The target is a single-stranded DNA-binding protein, one of a family that coats and protects exposed single DNA strands in the cell. The sequence used here may be only one domain of it.

Target sequence: MNYAIFTVKVIKNSGQSFFADGTALTELTVQLPQIRKNTAKTILQLSIWGKLSYDVAKYYQPDDYVIIEGYVSIRDLNMDRVVNLIDKQVEISVFKLYPLLLKS

The site is a patch of strands and the loops between them. Phe18, Phe19, Leu25 and Trp49 offer nonpolar surface, Asp21, Glu27 and Glu91 bring negative charge, and Lys51 and Arg75 bring positive charge.

The binder is an antibody Fv. H: marks its heavy chain and L: its light chain, and residues are numbered straight along each chain. Residues without a prefix belong to the target.

Starting design: VH: EVQLVESGGGLVQPGGSLRLSCAASEINYSRSLMRWVRQAPGKGLEWVSDIISNGIKSYADSVKGRFSISRDNSKNTMYLQMSDLRAEDTAVYYCARLGTRTSPDRFVWGQGTTVTVSS VL: DIQMTQSPASLSASVGDRVTISCQASQDVYNALNWYQHKPGRAPKLLIFDASSSFTGVPSRFSGSGSGTHFTLTISSLQPEDIATYYCLQRFTTPPTFGGGTKVEIK

Predicted complex (target, then binder):
Amino acid sequence: MNYAIFTVKVIKNSGQSFFADGTALTELTVQLPQIRKNTAKTILQLSIWGKLSYDVAKYYQPDDYVIIEGYVSIRDLNMDRVVNLIDKQVEISVFKLYPLLLKS
Amino acid sequence: EVQLVESGGGLVQPGGSLRLSCAASEINYSRSLMRWVRQAPGKGLEWVSDIISNGIKSYADSVKGRFSISRDNSKNTMYLQMSDLRAEDTAVYYCARLGTRTSPDRFVWGQGTTVTVSS
Amino acid sequence: DIQMTQSPASLSASVGDRVTISCQASQDVYNALNWYQHKPGRAPKLLIFDASSSFTGVPSRFSGSGSGTHFTLTISSLQPEDIATYYCLQRFTTPPTFGGGTKVEIK
């Protein structure tokens, strides 16, 4: 089973992409709420597909808090390695999203 | 006039692995989506997986954890790594590439590659 | 997952006949509904997207209508080259799901 629920803060809304058959995708950059002051920030990338992507593109802005449900994957950002370091990005494919706190 | 060619299909035993490839005839750096759709014998079409040019991907529930889609933009090629294959994965696998709605790129398909999972 | 039910499963019609194919979604998919044509030995082709919008190069005899849960594909005057299986696809939610297909044959 690959399933996750997170409360997250929106950092960046990159807007929608539309493809030739009408498929829609919205990408968000989000952060887990920081509980301890000396802890590094945890950044996640969200992909939101379908009709939900329209709502997310319109209504969710930086500093909003949301609850998301989705499944987790990891993307290797450095496909052509130059050094021994690997940049990885945690991605959540979102299928459900709930407003928690929205800013106008 | 982009053409897609699938390859890598064949006969494999249950529990085995295969890697399918989908190569496009031209390099295109525009944002695009590539897709796998399959058709089992005597059945309808089934969506399998999508991958965006920036690496964002999605999977059908029937293949999550067993299949892994990837994309090498420098080779204009998409891959489907299939593991833990089952009899129900027997199908013709089609790849497709979709440009954005505002792009002159169109919706193109390959001709399919056949995967047979049998003892 | 959203289930897509097509009817009829198959039909036979004469050249020039008006043919209508139905697609029912298990929940509201708004207009996020596409129609595909799949001929034996060929790759599928997109005909209609967003329920009623024709994709580039699709003959005008093909039209789509409907919204919400009930959709139709209409071929206003069936031609011999229209022998195929026709599929609806919802793309409202992930995973996108196809209907079971409607096989169209010439009498």

In this starting model, H:Leu33, H:Ile52 and H:Leu98 lie against Phe19, H:Arg35 forms a salt bridge with Asp21, and the light chain reaches Asp21, Gly22 and Lys51. Each variant below is compared with the reference, the best design so far. The structures are computed, and each verdict on binding is a prediction drawn from how good the modelled interface looks, not a measurement. Whether any of these designs binds in reality is unknown.

## Variant 1: four loop positions

Q: Do H:S32D and H:I56S, in the first and second heavy-chain loops, together with L:Y30D and L:F92Y, in the first and third light-chain loops, weaken or strengthen binding to the target?

A: Predicted: strengthens. All four mutations enter the reference. H:Ile56 packs against Glu27 and Trp49, whereas H:Ser56 hydrogen-bonds to Glu27. A small polar side chain plausibly suits that acid better than a greasy one. L:Tyr92 keeps the backbone pairing and the packing that L:Phe92 has with Lys51. H:Asp32 only grazes Phe19, as H:Ser32 does, and position L:30 has no steady contact either way. Because the four arrive together, none can be credited alone.

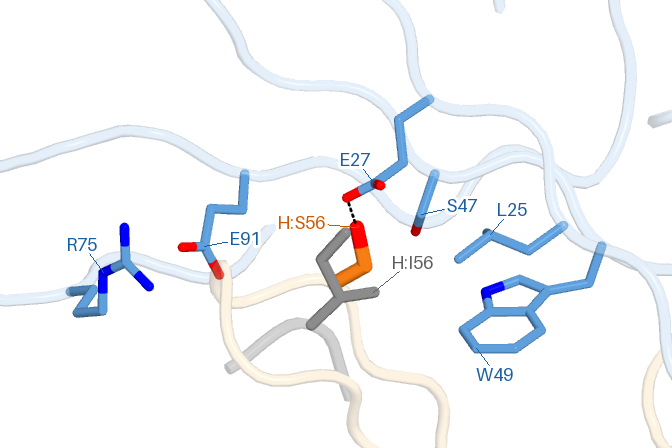
Mutation H:I56S, with the old side chain in gray, the new one in orange and target residues including Glu27 and Trp49 in blue. Dashes in these pictures mark polar contacts in a single prediction; the discussion ignores those that don't recur across predictions.

## Variant 2: the third loops and a framework neighbor

Q: What are H:L98H, in the third heavy-chain loop, L:F49Y, in the light-chain framework, and L:Y92E, in the third light-chain loop, likely to do to binding?

A: Likely diminish it, and by a large margin in the prediction. The reference is unchanged. There, H:Leu98 packs on Phe19 and Asp21, L:Tyr92 pairs with Lys51, and L:Phe49 makes slight contact with Asp21. The model settles on no trustworthy placement for the variant, so its new contacts cannot be read. One inference is that polar histidine is a poorer partner for Phe19 than nonpolar leucine, but the three mutations are not separated.

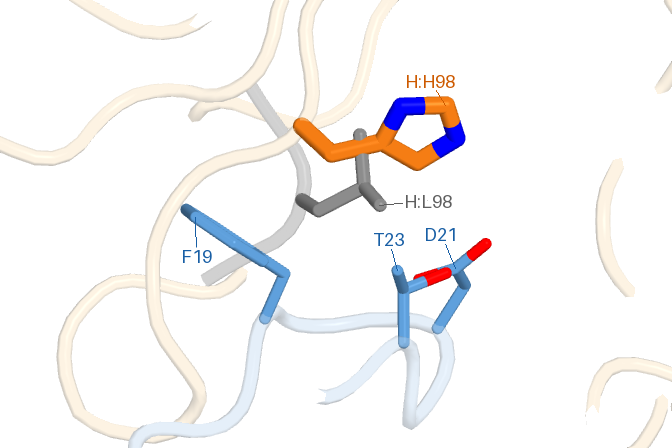
Mutation H:L98H, near the target's Phe19, Asp21 and Thr23.

## Variant 3: H:Lys57 and H:Thr100

Q: Evaluate H:K57Y, in the second heavy-chain loop, with H:T100V, in the third: better binder, worse binder, or equivalent?

A: Worse binder, by prediction, so neither mutation is kept. This is instructive, because H:Tyr57 gains contacts: it packs on Ser73 and hydrogen-bonds to it, and its backbone bonds to Ser93. H:Lys57 has only light contacts there, one of them with Glu91. Elsewhere, H:Leu33 loses its packing on Thr23 and H:Tyr59 its packing on Tyr71. Tyrosine also lacks lysine's positive charge, which may matter beside Glu91. H:Val100, like H:Thr100, makes only passing contact with Phe18 and Phe19.

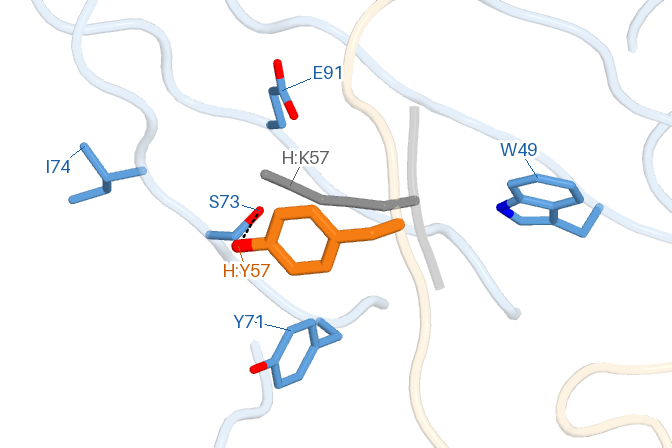
Mutation H:K57Y, near the target's Ser73, Glu91 and Trp49.

## Variant 4: three positions in the second heavy-chain loop

Q: Does the variant with H:D50N, H:S56P and H:S58T lose affinity for the target?

A: No, affinity is predicted to be preserved, at about the reference's level. The reference stays as it was. H:Asn50 and H:Thr58 pack on Trp49 just as H:Asp50 and H:Ser58 do. H:Pro56 gives up the hydrogen bond to Glu27 but packs on Leu25 and Glu27, and H:Ile52 gains packing on Trp49. The new packing may offset the lost hydrogen bond, though the combination cannot show what each mutation does alone.

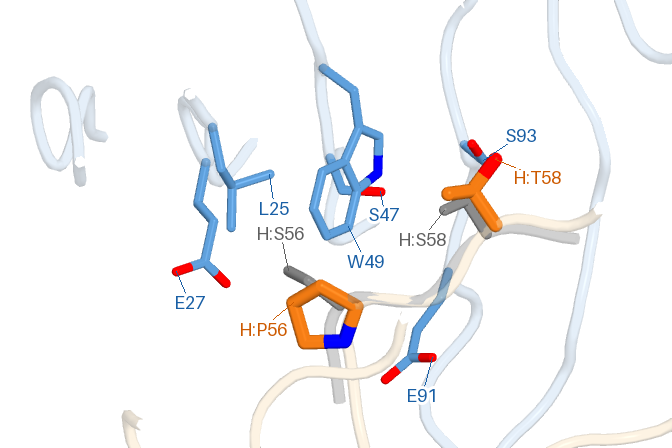
Mutations H:S56P and H:S58T, near the target's Leu25, Glu27 and Trp49.

## Variant 5: the second and third heavy-chain loops

Q: Do H:D50V and H:S58D, in the second heavy-chain loop, and H:L98I, in the third, weaken or strengthen binding to the target?

A: Weakens, with a large predicted drop, and the reference stands. There, H:Asp50 and H:Ser58 pack on Trp49, and H:Leu98 packs on Phe19 and Asp21. The variant has no reliable modelled placement, so what replaces those contacts is unknown. Valine lacks the polar end that aspartate and asparagine share at position H:50, which is one possible cause. The blame cannot be divided among the three.

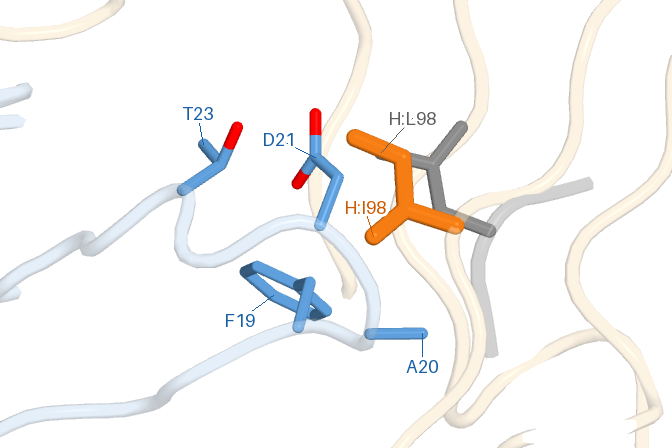
Mutation H:L98I, laid onto the earlier design's pose near the target's Phe19, Asp21 and Thr23.

## Variant 6: H:Arg31 and H:Phe107

Q: What are H:R31Y, in the first heavy-chain loop, and H:F107E, in the third, likely to do to binding?

A: Likely diminish it, again by a large predicted margin. Neither mutation is kept. In the reference, H:Arg31 merely brushes Phe19, while H:Phe107 packs on Ala20. Glutamate puts a charge where a nonpolar ring meets a nonpolar alanine, a plausible source of trouble. The variant's own contacts cannot be read with confidence, and the pair is untested separately.

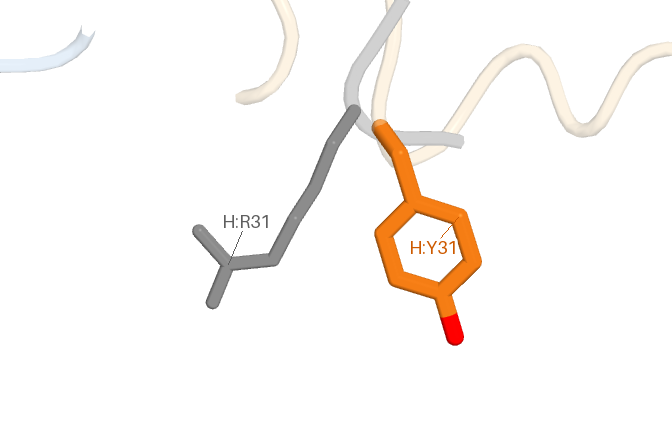
Mutation H:R31Y, laid onto the earlier design's pose, with no target residue close enough to be drawn.

## Variant 7: H:Ile52 and H:Asn54

Q: Evaluate H:I52F with H:N54S, both in the second heavy-chain loop: better binder, worse binder, or equivalent?

A: Better binder, by prediction, and both mutations join the reference. H:Ile52 packs on Phe19 and Leu25; H:Phe52 keeps both and adds Ser17 and Glu27. The larger aromatic side chain probably covers this mostly nonpolar patch more fully. H:Ser54 keeps what H:Asn54 has, a hydrogen bond to Glu27 and a backbone hydrogen bond to Arg75. The contacts gained belong to position H:52, but the two mutations are judged as a pair.

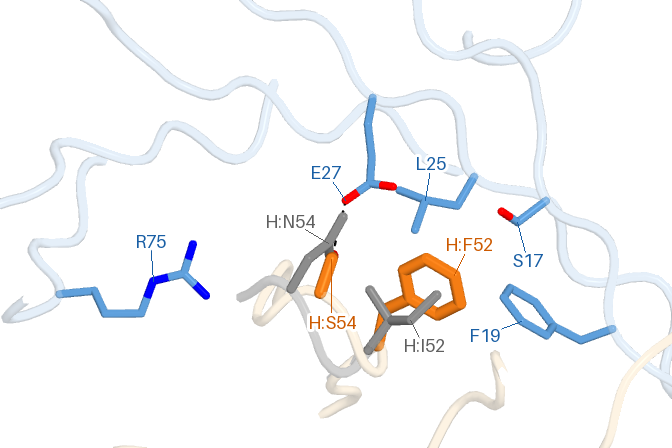
Mutations H:I52F and H:N54S, near the target's Phe19, Leu25, Glu27 and Arg75.

## Variant 8: two heavy-chain loops and the light-chain framework

Q: Does the variant with H:R31K and H:D32G, in the first heavy-chain loop, H:S56A, in the second, and L:F49R, in the light-chain framework, lose affinity for the target?

A: Yes, affinity is predicted to be lost, and heavily. The reference is kept. In it, H:Ser56 hydrogen-bonds to Glu27, while H:Arg31 and H:Asp32 touch Phe19 lightly and L:Phe49 does the same with Asp21. No dependable pose shows the new arrangement. Alanine's side chain can neither hydrogen-bond to Glu27 nor offer proline's bulk, which may contribute. With four changes at once, the cause stays open.

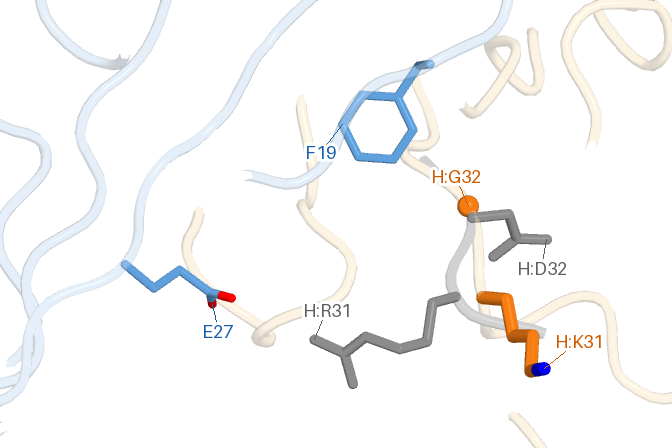
Mutations H:R31K and H:D32G, laid onto the earlier design's pose near the target's Phe19 and Glu27.

## Variant 9: all three heavy-chain loops

Q: Do H:R35V, in the first heavy-chain loop, H:S54G, in the second, and H:G99L and H:T100F, in the third, weaken or strengthen binding to the target?

A: Weakens, by a large predicted margin, so none is carried forward. The reference has a salt bridge from H:Arg35 to Asp21, a hydrogen bond from H:Ser54 to Glu27, and backbone pairing between H:Gly99 and Ala20. Valine has no charge with which to answer Asp21, so that salt bridge cannot form, a likely part of the loss. How the other three share in it is unclear, as the variant has no confidently modelled pose.

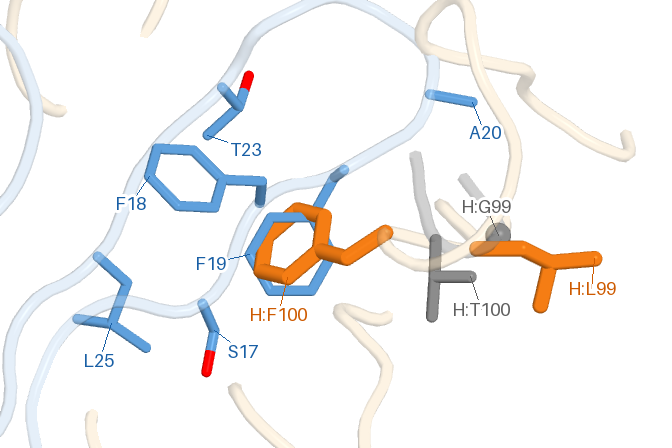
Mutations H:G99L and H:T100F, laid onto the earlier design's pose near the target's Phe18, Phe19 and Ala20.

## Variant 10: H:Leu98 and L:Asp30

Q: What are H:L98W, in the third heavy-chain loop, and L:D30S, in the first light-chain loop, likely to do to binding?

A: Likely diminish it, with a large predicted loss. The reference holds. H:Leu98 packs there on Phe19 and Asp21, and L:Asp30 has only faint contact with Lys51. Tryptophan is nonpolar enough for Phe19 but much bulkier than leucine, so crowding is a reasonable guess. No reliable pose confirms it, and L:D30S may contribute.

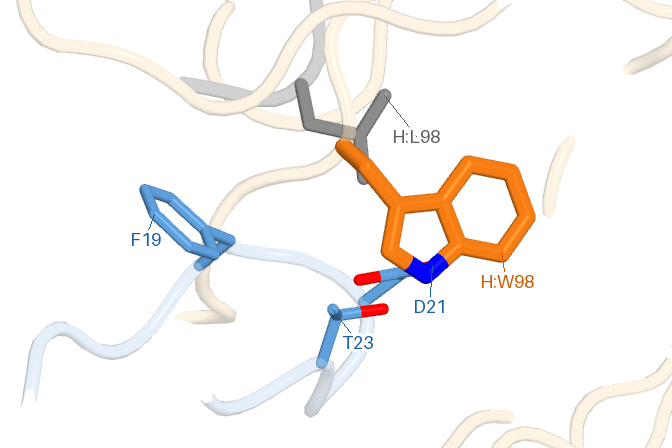
Mutation H:L98W, laid onto the earlier design's pose near the target's Phe19, Asp21 and Thr23.

## Variant 11: H:Phe52, H:Gly99 and H:Phe107

Q: Evaluate H:F52L, in the second heavy-chain loop, with H:G99S and H:F107L, in the third: better binder, worse binder, or equivalent?

A: Worse binder, by a wide predicted margin, and the reference is unchanged. H:Phe52 packs there on Ser17, Phe19, Leu25 and Glu27, H:Gly99 pairs backbone to backbone with Ala20, and H:Phe107 packs on Ala20. Leucine is smaller than phenylalanine and not aromatic, so it probably covers less of the patch at position H:52. The variant's contacts are not confidently modelled, and the other two mutations may matter as much.

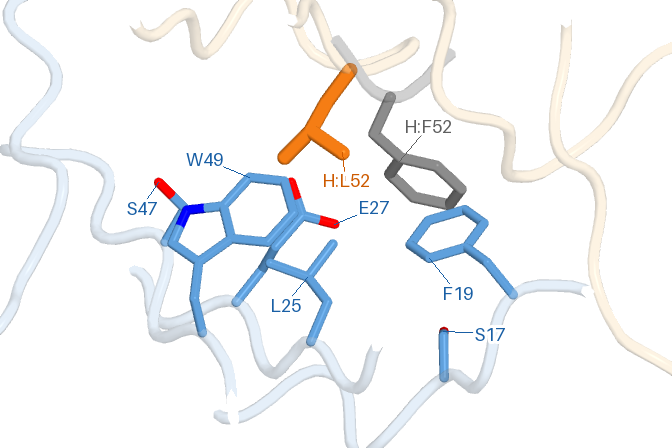
Mutation H:F52L, near the target's Ser17, Phe19, Leu25 and Glu27.

## Variant 12: the first loops of both chains

Q: Does the variant with H:L33I and H:R35L, in the first heavy-chain loop, and L:N34F, in the first light-chain loop, lose affinity for the target?

A: Yes, affinity is predicted to be lost, by a large amount. The mutations are dropped. In the reference, H:Leu33 packs on Phe19, Thr23 and Trp49. Asp21 is held from both chains, by H:Arg35's salt bridge and by L:Asn34's side chain, which hydrogen-bonds to its backbone. Leucine and phenylalanine can supply neither interaction, which plausibly leaves Asp21 poorly matched. The share due to H:L33I is unknown.

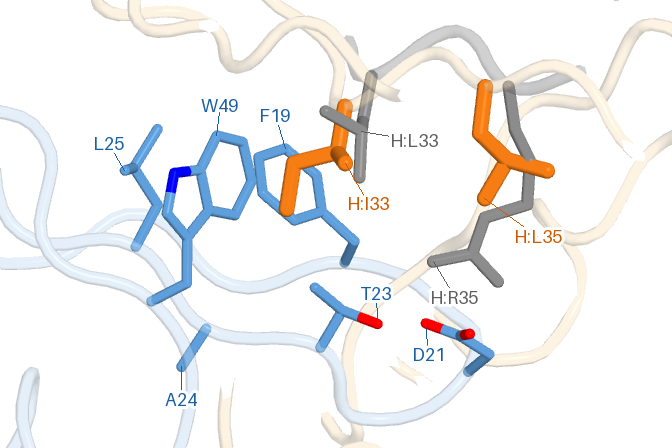
Mutations H:L33I and H:R35L, laid onto the earlier design's pose near the target's Phe19, Asp21 and Trp49.

## Variant 13: polar swaps across the heavy chain

Q: Do H:D32S, in the first heavy-chain loop, H:S54N and H:S56N, in the second, and H:T102D, in the third, weaken or strengthen binding to the target?

A: Weakens, with a large predicted loss, so the reference remains. There, H:Ser54 and H:Ser56 both hydrogen-bond to Glu27, H:Asp32 skims Phe19, and H:Thr102 has no steady contact. Asparagine can also hydrogen-bond, so lost polarity does not explain the result. Its larger size beside Glu27 might, but without a trustworthy pose that is only a guess.

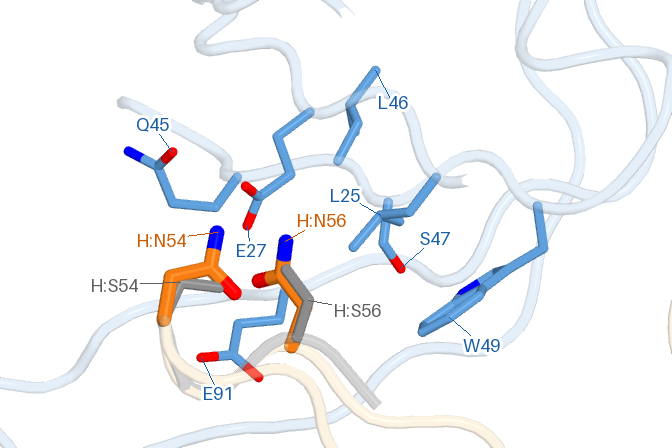
Mutations H:S54N and H:S56N, laid onto the earlier design's pose near the target's Glu27, Trp49 and Glu91.

## Variant 14: H:Gly55 and H:Phe107

Q: What are H:G55I, in the second heavy-chain loop, and H:F107Y, in the third, likely to do to binding?

A: Likely diminish it, a plain predicted loss, and neither is kept. H:Gly55 scarcely meets Arg75 and Glu91, while H:Ile55 packs on Gln45 and Glu91. Yet H:Ser54 loses its hydrogen bond to Glu27, H:Lys57 its salt bridge with Glu91, and H:Leu98 its packing on Phe19. H:Tyr107 has only light contact with Ala20 and Asp21, where H:Phe107 packs on Ala20. Nonpolar isoleucine is probably a weak substitute for lysine's charge beside Glu91.

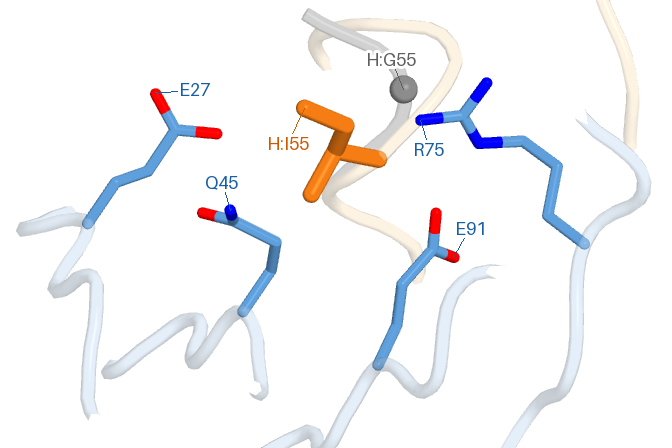
Mutation H:G55I, near the target's Glu27, Gln45, Arg75 and Glu91.

## Variant 15: one position in each heavy-chain loop

Q: Evaluate H:L33V, H:G55Y and H:T100I, in the first, second and third heavy-chain loops: better binder, worse binder, or equivalent?

A: Worse binder, a plain predicted loss, and the reference stays. H:Tyr55 packs on Gln45, Arg75, Gln89 and Glu91, far more than H:Gly55 touches. Still, H:Ser54 loses its hydrogen bond to Glu27, though H:Ser53 gains one, and H:Leu98 trades Phe19 for Thr23. H:Val33 keeps Phe19 and Trp49 but not Thr23, perhaps because valine is smaller than leucine. H:Ile100 makes the same light contacts as H:Thr100. These exchanges do not fully explain the result.

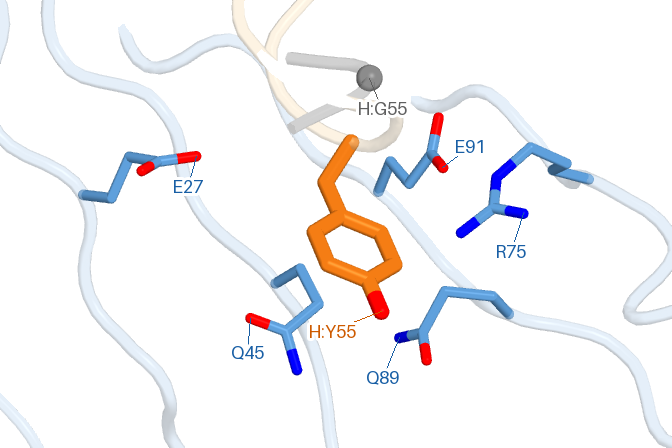
Mutation H:G55Y, near the target's Gln45, Arg75, Gln89 and Glu91.

## Variant 16: H:Arg31 and two light-chain loops

Q: Does the variant with H:R31K, in the first heavy-chain loop, L:S54L, in the second light-chain loop, and L:T94L, in the third, lose affinity for the target?

A: No, it is predicted to gain affinity, and all three mutations enter the reference. L:Thr94 only skirts Trp49, whereas L:Leu94 packs on it; a nonpolar side chain plausibly suits that aromatic ring. H:Lys31 touches Phe19 as lightly as H:Arg31 does, and L:54 has no steady contact before or after. The visible gain is at L:94, but the three are not tested apart.

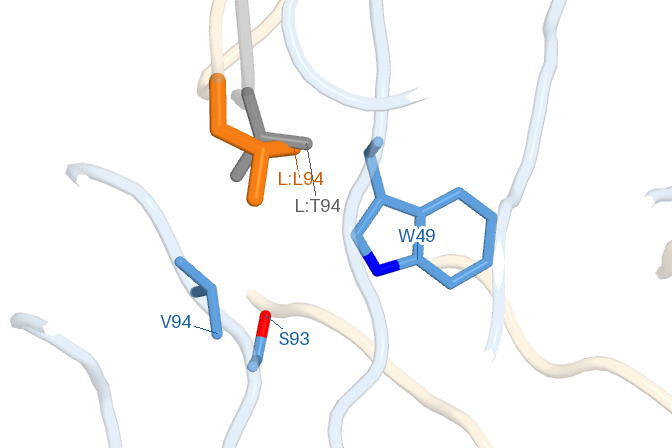
Mutation L:T94L, near the target's Trp49, Ser93 and Val94.

## The overall best

The design from variant 16 is the overall best, and it is predicted to be far better than the start. It carries H:R31K, H:S32D, H:I52F, H:N54S, H:I56S, L:Y30D, L:S54L, L:F92Y and L:T94L.

Final design: VH: EVQLVESGGGLVQPGGSLRLSCAASEINYSKDLMRWVRQAPGKGLEWVSDIFSSGSKSYADSVKGRFSISRDNSKNTMYLQMSDLRAEDTAVYYCARLGTRTSPDRFVWGQGTTVTVSS VL: DIQMTQSPASLSASVGDRVTISCQASQDVDNALNWYQHKPGRAPKLLIFDASSLFTGVPSRFSGSGSGTHFTLTISSLQPEDIATYYCLQRYTLPPTFGGGTKVEIK

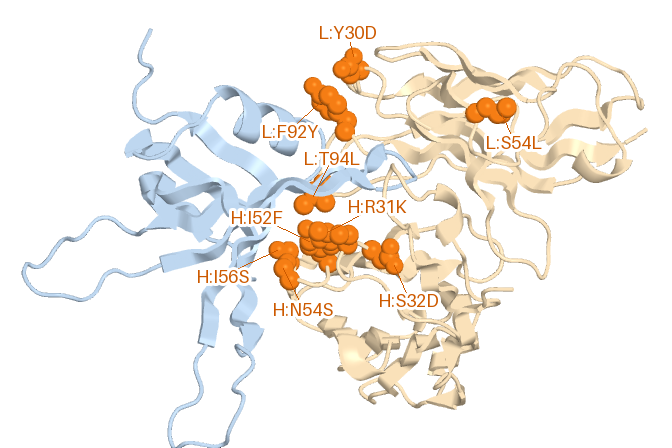
The whole final complex, with the target in pale blue, the binder in pale orange and the side chains that differ from the start as orange spheres.

## What this target wants from a binder

The predictions favor a nonpolar center on the heavy chain. Position H:52 wants a large aromatic: phenylalanine arrives in a favored pair, and leucine there appears in a variant that falls far behind. H:98 seems to want leucine itself, since histidine, isoleucine and tryptophan all sit in heavily losing variants, always with company. Leucine at H:33 and phenylalanine at H:107 also look worth keeping, with the same doubt.

Around that center, charge and polarity need matching. Arginine at H:35 answers Asp21, and both nonpolar replacements belong to variants with large losses. L:Asn34 supports the same residue. Small serines at H:54 and H:56 suit Glu27, although proline at H:56 is tolerated in one combination. Lysine at H:57 faces Glu91. On the light chain, tyrosine at L:92 keeps the pairing with Lys51, and leucine at L:94 covers Trp49.

What the predictions warn against is bulk at H:55, where both larger side chains gain contacts yet lose ground, and replacing glycine at H:99, which pairs through its backbone with Ala20. More contacts do not guarantee a better prediction; keeping the established ones appears to matter more. Since every variant combines mutations, these are leads to test one at a time, not settled rules.